Q: The target is a polyketide cyclase/dehydrase/lipid transport protein from Actinomycetes, or possibly one domain of it, and the design is a 63-residue minibinder.

Target: MVGAEALSSTRVDIDTSGHDTLPHMPTTSVHVAEHIARPAVEVYQYVSDPANLAHWASGLGNGVEQVDGEWQLDTPGGRATVEFAPQNPHGVLDHRITLPEGVVIEVPMRVLEHGPDDAEVVFTVRPLAGMSDEDLAQDVAVVTEDLQRLKAVLEGQPVS

Starting design: SEEERRERRRERREELRFLRRLLRQAIIMYRKRAERGVGGAQEILERLQAILAEVLAELAALP

In silico complex, binder last:
């Protein structure tokens, strides 16, 4: 049973104003981490290869096309472009997403060594001004599910 | 086939969740630009908000 608390939260503190609810912007990002029982170099090589994106990253599967060396995704309002950092020896998997109207969102992502047979993947979700706690939680959930899928793929077990 | 239709719905849900995240970030940024009086920013903001509303409605309608 869920939702009794959610229903009671329909009380007076719902802000009906047309202005942004600014006063509680978090000062730090949310770093979503997942442990993967594989060497960091193996994790990096898998994730940094765009051919593998559809296996773990939601929303980039069959709707992603490589055009002119860049990955593109159709949206109701136009195309978005996804671009990963160049291959590097530092575990940097940062990527840029260019939305319709040319808005660029940078997403920090890393693979960290956690011993010779283990790695930690960190995906950073940045809270921007006006993002509610619920919106942030929804976005964190998407990333958490993606990293869990990545773990399952790399460790060789299907997600049950 | 039925398997193809089920996979399509799953892919669409994942795409919409991805777009929801990106659109939220864009709307916040364009709200800021509109507050500063950047030309065209208010019109872009309104369009982004309409797209997000469509994404949210479609997500709610998926099984």
């Amino acid at each position: 049973m869920v939702g009794a608390e959610a229903l009671s939260s329909t009380r007076v503190d719902i802000d009906t104003s047309g202005h942004d609810t600014l006063p509680h912007m978090p000062t730090t990002s949310v770093h979503v981490a997942e442990h993967i029982a594989r060497p960091a170099v193996e994790v990096y090589q898998y994730v940094s290869d765009p051919a593998n994106l559809a296996h773990w990253a939601s929303g980039l599967g069959n709707g992603v096309e490589q055009v002119d060396g860049e990955w593109q995704l159709d949206t109701p309002g136009g195309r978005a472009t996804v671009e990963f950092a160049p291959q590097n020896p530092h575990g940097v998997l940062d990527h840029r997403i260019t939305l319709p109207e040319g808005v660029v969102i940078e997403v920090p992502m890393r693979v960290l060594e956690h011993g010779p047979d283990d790695a930690e993947v960190v995906f950073t979700v940045r809270p921007l001004a006006g993002m509610s706690d619920e919106d942030l939680a929804q976005d964190v959930a998407v990333v958490t599910e993606d990293l869990q899928r990545l773990k399952a793929v790399l460790e060789g077990q299907p997600v049950s | 086939s039925e398997e193809e239709r089920r996979e399509r719905r799953r892919e669409r849900r994942e795409e919409l969740r991805f777009l929801r995240r990106l659109l939220r970030q864009a709307i916040i940024m364009y709200r800021k630009r509109a507050e500063r009086g950047v030309g065209g920013a208010q019109e872009i903001l309104e369009r982004l908000q309409a797209i997000l509303a469509e994404v949210l409605a479609e997500l709610a309608a998926l099984p």

How does the design sit on the target?

A: The structures and binding changes here are all computed from modelled interfaces, not measured. The binder's first helix makes most of the contacts. Its F18 and L22 rest on a hydrophobic patch that includes target L60, I97 and L99. On either side, binder E14 and R17 form salt bridges with target R149 and E145 respectively, and binder R24 with target D135 and D139. The second helix reaches the target loops at P76 and E101.

Q: In the first round, is the binder variant E11→K + Q25→S + I28→R an improvement or a regression?

A: A predicted regression. Originally, E11 hydrogen-bonds to target N62, Q25 lies against target I105 and L128, and I28 against target L128 and M131. The variant cannot be placed reliably, and no single mutation can be blamed.

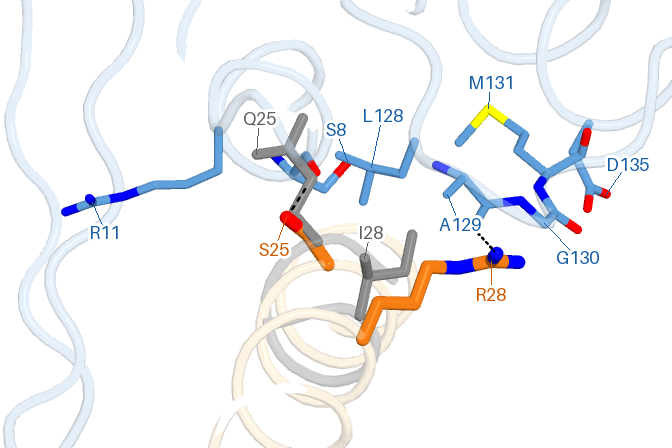
I28→R and Q25→S near target L128, M131 and D135, with old side chains gray, new ones orange and target residues blue. These views use one predicted model apiece and draw its polar contacts as dashes; a bond that most other predictions lack is treated as absent in the text.

Q: Evaluate the effect of E15→D + A26→I + R47→K on affinity.

A: Predicted affinity decreases. In the starting design, E15 touches target G59 and L73, A26 grazes target L99, V103 and I105, and R47 pairs with target E101. Shorter reach or crowding could be responsible, but there is no dependable pose to tell.

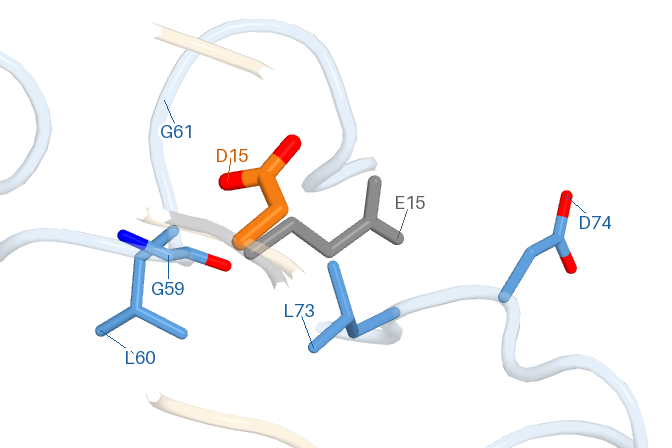
E15→D laid onto the earlier pose, near target G59, L60 and L73.

Q: Does L22→F improve affinity?

A: Yes, predicted affinity improves, and this becomes the running best. The phenylalanine keeps leucine's contacts with target I97 and L99 and extends to target I105 and V107. The larger ring probably fills this hydrophobic surface better, although binder E14 and R17 lose their salt bridges.

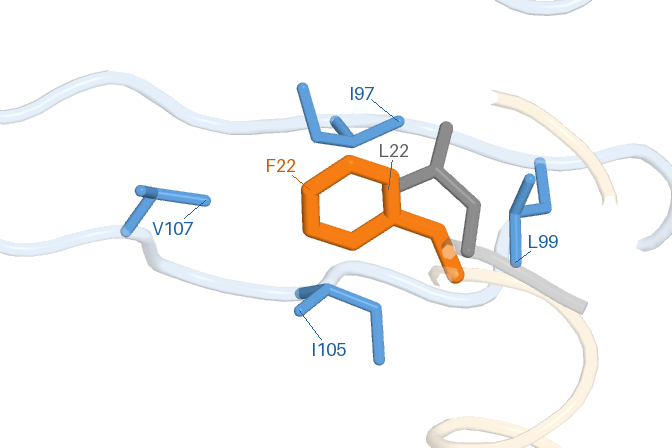
L22→F beside target I97, L99, I105 and V107.

Q: Compared with the running best, does the E14→R version bind better?

A: No, modelled binding declines. The glutamate only brushes target S58 and G59, while the arginine rests on S58 and comes close to target R149. Repulsion between the positive charges may be the cost in this pose.

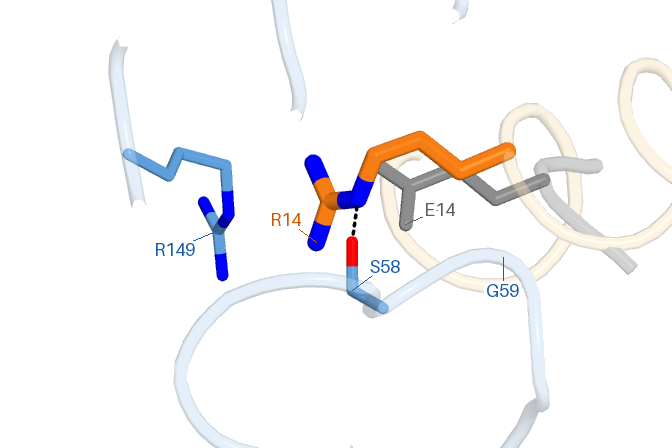
E14→R beside target S58, G59 and R149.

Q: Is Y30→F an improvement or a regression?

A: Neither; it is predicted to perform on par and is not kept. Both rings lie against target V103, suggesting that the hydroxyl adds little here.

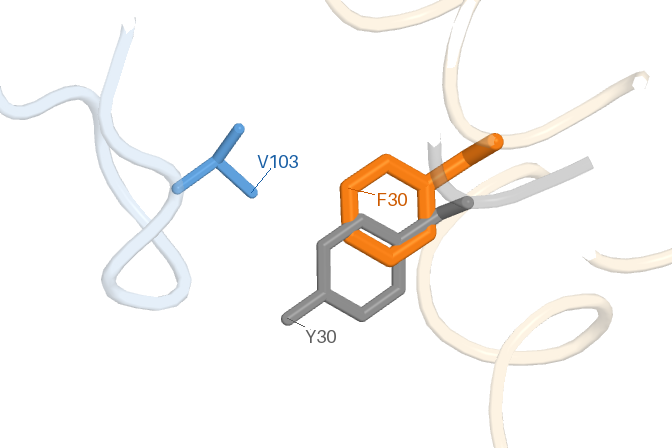
Y30→F beside target V103.

Q: What does R12→K do to affinity?

A: It has no discernible predicted effect. The arginine just reaches target D74 and the lysine makes no lasting contact, so the position looks peripheral.

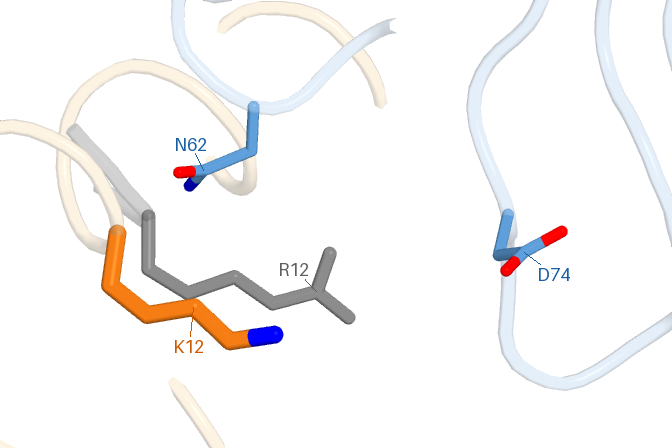
R12→K near target N62 and D74.

Q: Does Q25→M improve affinity?

A: No, computed affinity drops. The glutamine contacts target L128, and the methionine keeps that contact and adds target I105. The contacts do not explain the loss.

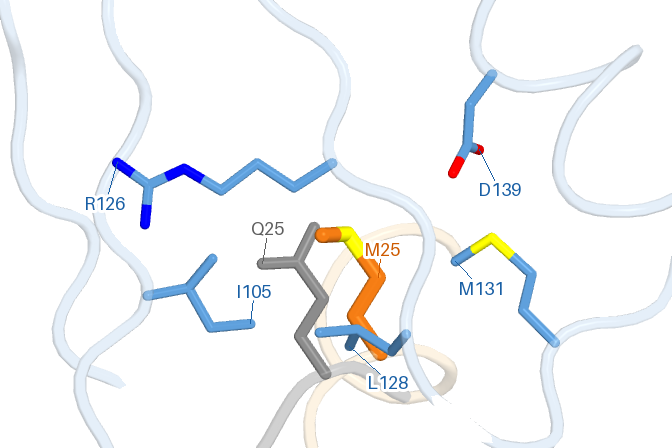
Q25→M near target I105, L128 and M131.

Q: Does R20→W + R24→K + L48→F bind better than the running best?

A: No, predicted binding declines. W20 settles against target Q138 and K24 forms a salt bridge with target D135, where both arginines made only glancing contact. On the second helix, L48 touched target V103, and F48 also covers target L99, P100 and E101. Binder F18 loses target I97, so the added bulk may disturb the fit, but the three effects cannot be separated.

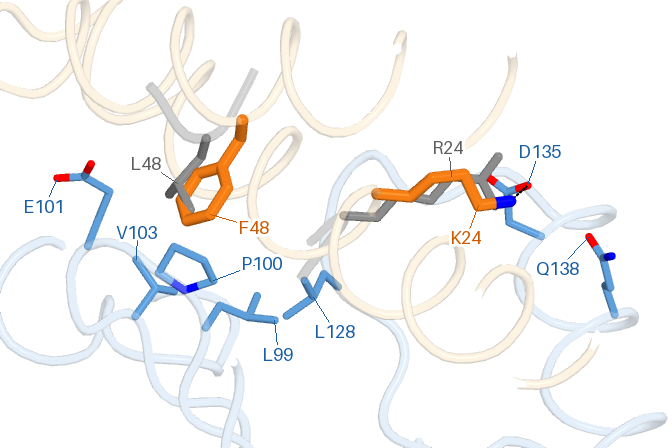
L48→F and R24→K near target L99, E101, V103 and D135.

Q: Is F18→G an improvement or a regression?

A: A large predicted improvement, carried forward with L22→F. The phenylalanine lay against target L60, L73, V82 and I97, whereas glycine only skims target S58, G59 and V142. The binder shifts, and its E14 and R17 regain their salt bridges to target R149 and E145, while its L19 and F22 give up some packing. The ring, for all its contacts, may have kept the helix from a better seat.

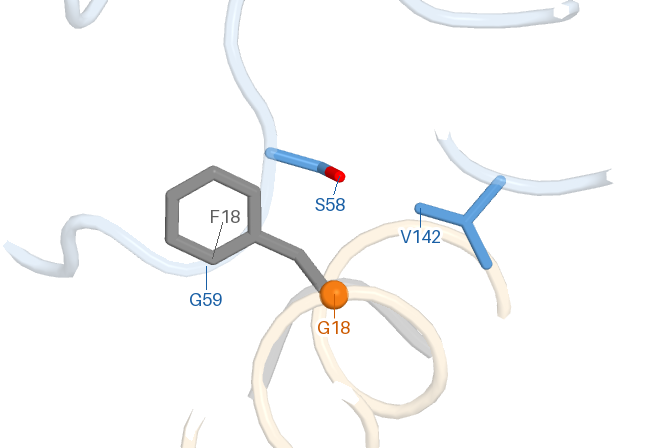
F18→G, with the old binder laid onto the new pose, near target S58, G59 and V142.

Q: Evaluate the effect of R24→Y on affinity.

A: Predicted affinity falls sharply. In the running best, R24 forms salt bridges with target D135 and D139 and hydrogen-bonds to target Q138 and the D135 backbone. The variant has no reliable pose. Tyrosine lacks the positive charge and multiple hydrogen-bond donors that appear to suit this acidic target helix.

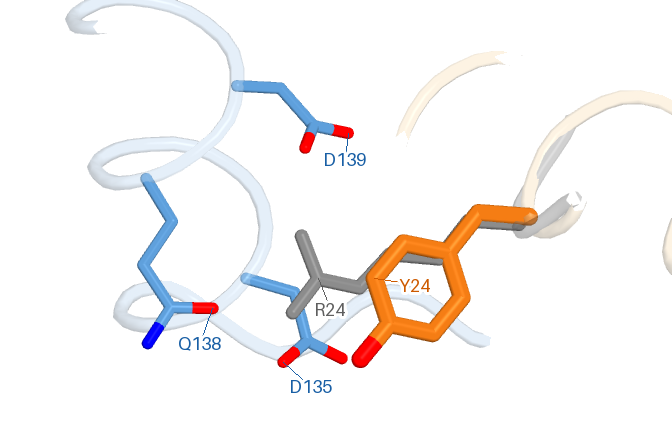
R24→Y laid onto the earlier pose, beside target D135, Q138 and D139.

Q: Does E14→R + I28→D + Y30→A improve affinity?

A: Yes, predicted affinity improves, and all three mutations join the running best. Position 14 trades its salt bridge with target R149 for one with target D146, plus a hydrogen bond to the target W56 backbone and packing against target S58 and R149. D28 keeps isoleucine's contact with target L128 but loses target M131. A30 gives up tyrosine's hold on target L99 and P100 and scarcely reaches target V103, while binder R33 gains a hydrogen bond to the target G102 backbone.

E14→R alone hurt in the earlier pose. Here target D146 may offset the nearby like charge, but no one mutation can take the credit.

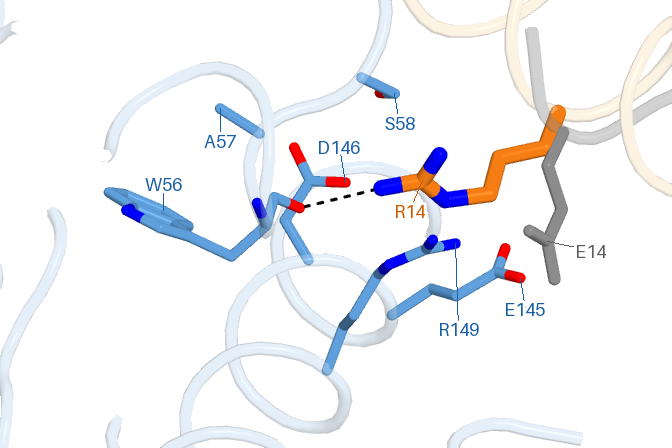
E14→R beside target W56, S58, D146 and R149.

Q: Compared with the running best, does A30→S bind better?

A: No, modelled binding is on a par, so alanine stays. Both small side chains only graze target V103.

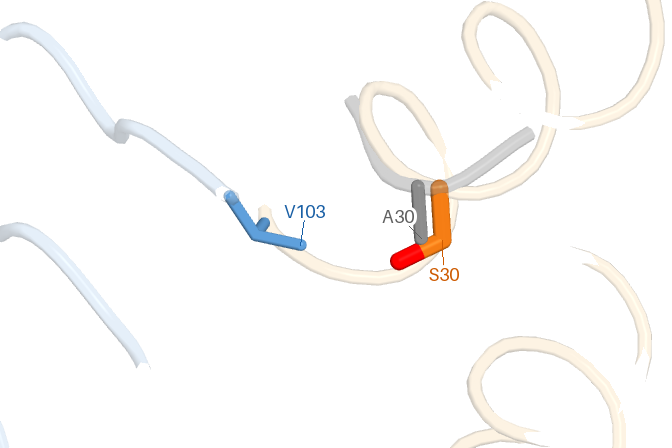
A30→S near target V103.

Q: Is E15→D alone an improvement or a regression?

A: Neither, by prediction. The glutamate hydrogen-bonds to the backbone of target G59, L60 and G61, and the shorter aspartate loses those bonds. Binder R17 recovers contacts with target V142 and E145 that the running best lacks, which may compensate.

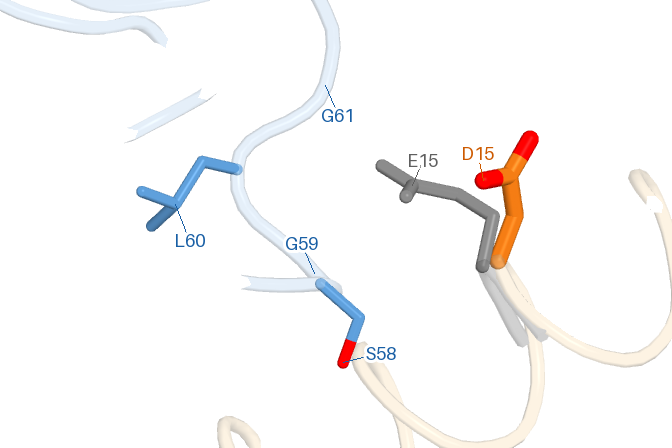
E15→D beside target G59, L60 and G61.

Q: How does D28→N affect affinity?

A: There is no discernible change in computed affinity. Both side chains rest on target L128, so the negative charge seems unnecessary.

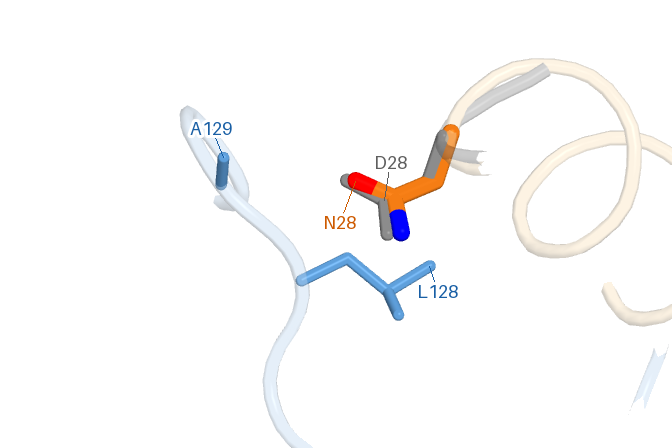
D28→N near target L128 and A129.

Q: Does G18→Y improve affinity?

A: No, predicted affinity drops. Tyrosine presses on target S58 and G59, which glycine hardly touched, and binder R14 loses its salt bridge with target D146 and its packing on target S58 and R149. Together with the F18→G round, this suggests that an aromatic ring here gets in the way.

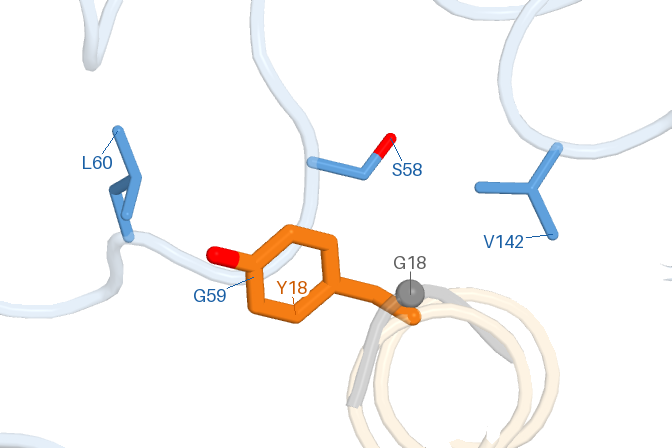
G18→Y near target S58, G59, L60 and V142.

Q: Does the A26→G version bind better than the running best?

A: No, predicted binding is level. Alanine's methyl sits on target I105, while glycine only skirts target V103 and I105. A regained salt bridge between binder R17 and target E145 may balance that small loss.

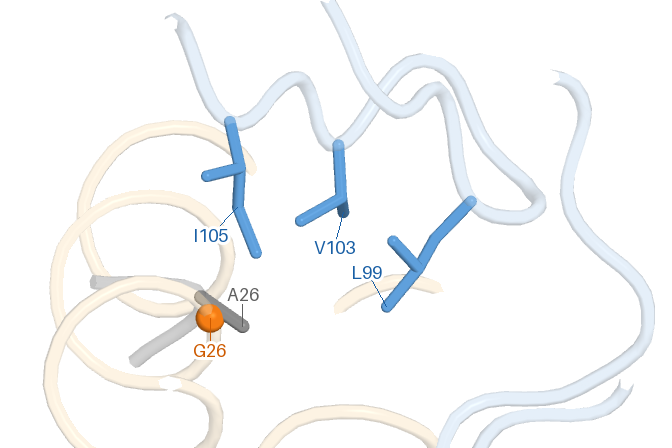
A26→G near target L99, V103 and I105.

Q: Is M29→V an improvement or a regression?

A: Neither; the prediction is on par. Valine keeps methionine's contact with target V103 and adds target V104. Elsewhere, binder R17 gains a salt bridge as binder R14 loses one, and the changes may cancel.

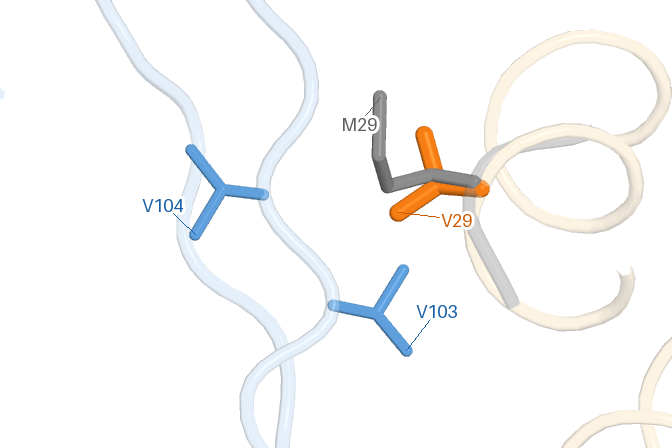
M29→V beside target V103 and V104.

Q: Evaluate the effect of A53→E on affinity.

A: No discernible effect is predicted. At this position on the second helix, neither residue makes steady contact with the target.

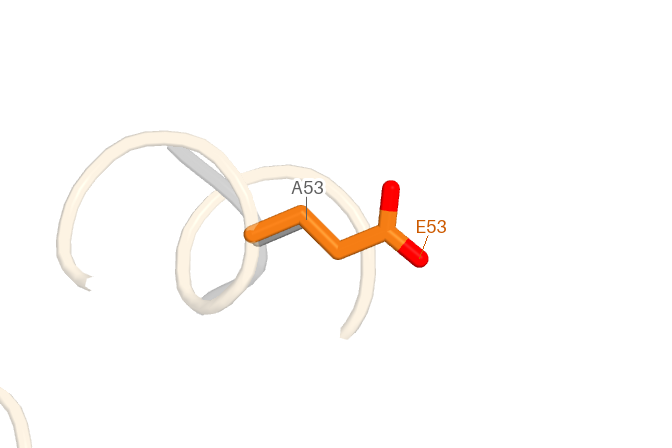
A53→E, with no target residue close enough to be drawn.

Q: Does R14→V improve affinity?

A: No, predicted affinity is steady, and arginine stays. Valine loses the bonds to target W56 and D146 and only brushes target S58 and R149, but it also removes the like charge beside R149. The arginine's attractions and repulsion may roughly offset each other.

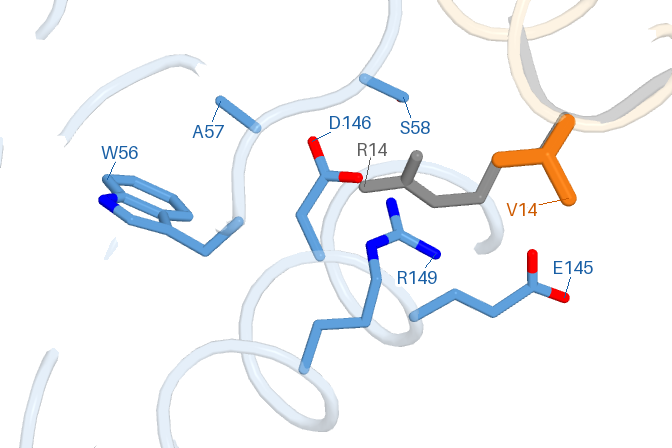
R14→V near target W56, S58, D146 and R149.

Q: Which design is best overall?

A: The one carrying E14→R + F18→G + L22→F + I28→D + Y30→A. It is predicted to bind far better than the start, with a confidently modelled interface.

Final design: SEEERRERRRERRRELRGLRRFLRQAIDMARKRAERGVGGAQEILERLQAILAEVLAELAALP

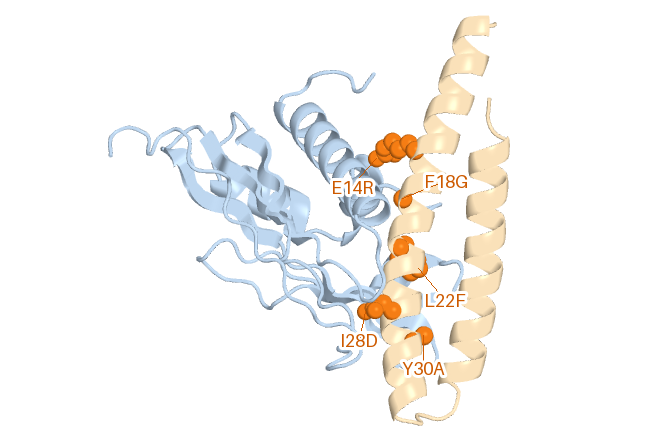
The whole final complex, with the target pale blue, the binder pale orange and side chains that differ from the start as orange spheres.

Q: What does this target want from a binder?

A: The predictions favor a first helix with three features: a large hydrophobic residue such as phenylalanine at 22 against target I97, L99 and I105; arginine at 24 facing target D135 and D139; and very little bulk at 18, where glycine beats both aromatics tried. Binder R21 adds packing around target F123 and V142, while binder I44 and I51 support the interface from the second helix.

They disfavor rings at 18, tyrosine at 24, methionine in place of glutamine at 25, and probably a positive charge near target R149 without an acidic partner. Binder positions 12 and 53 appear to matter little, and 15, 26, 28, 29 and 30 tolerate modest single changes. Extra contacts alone are a poor guide to predicted affinity, so a larger side chain is best judged by how the whole helix sits around it.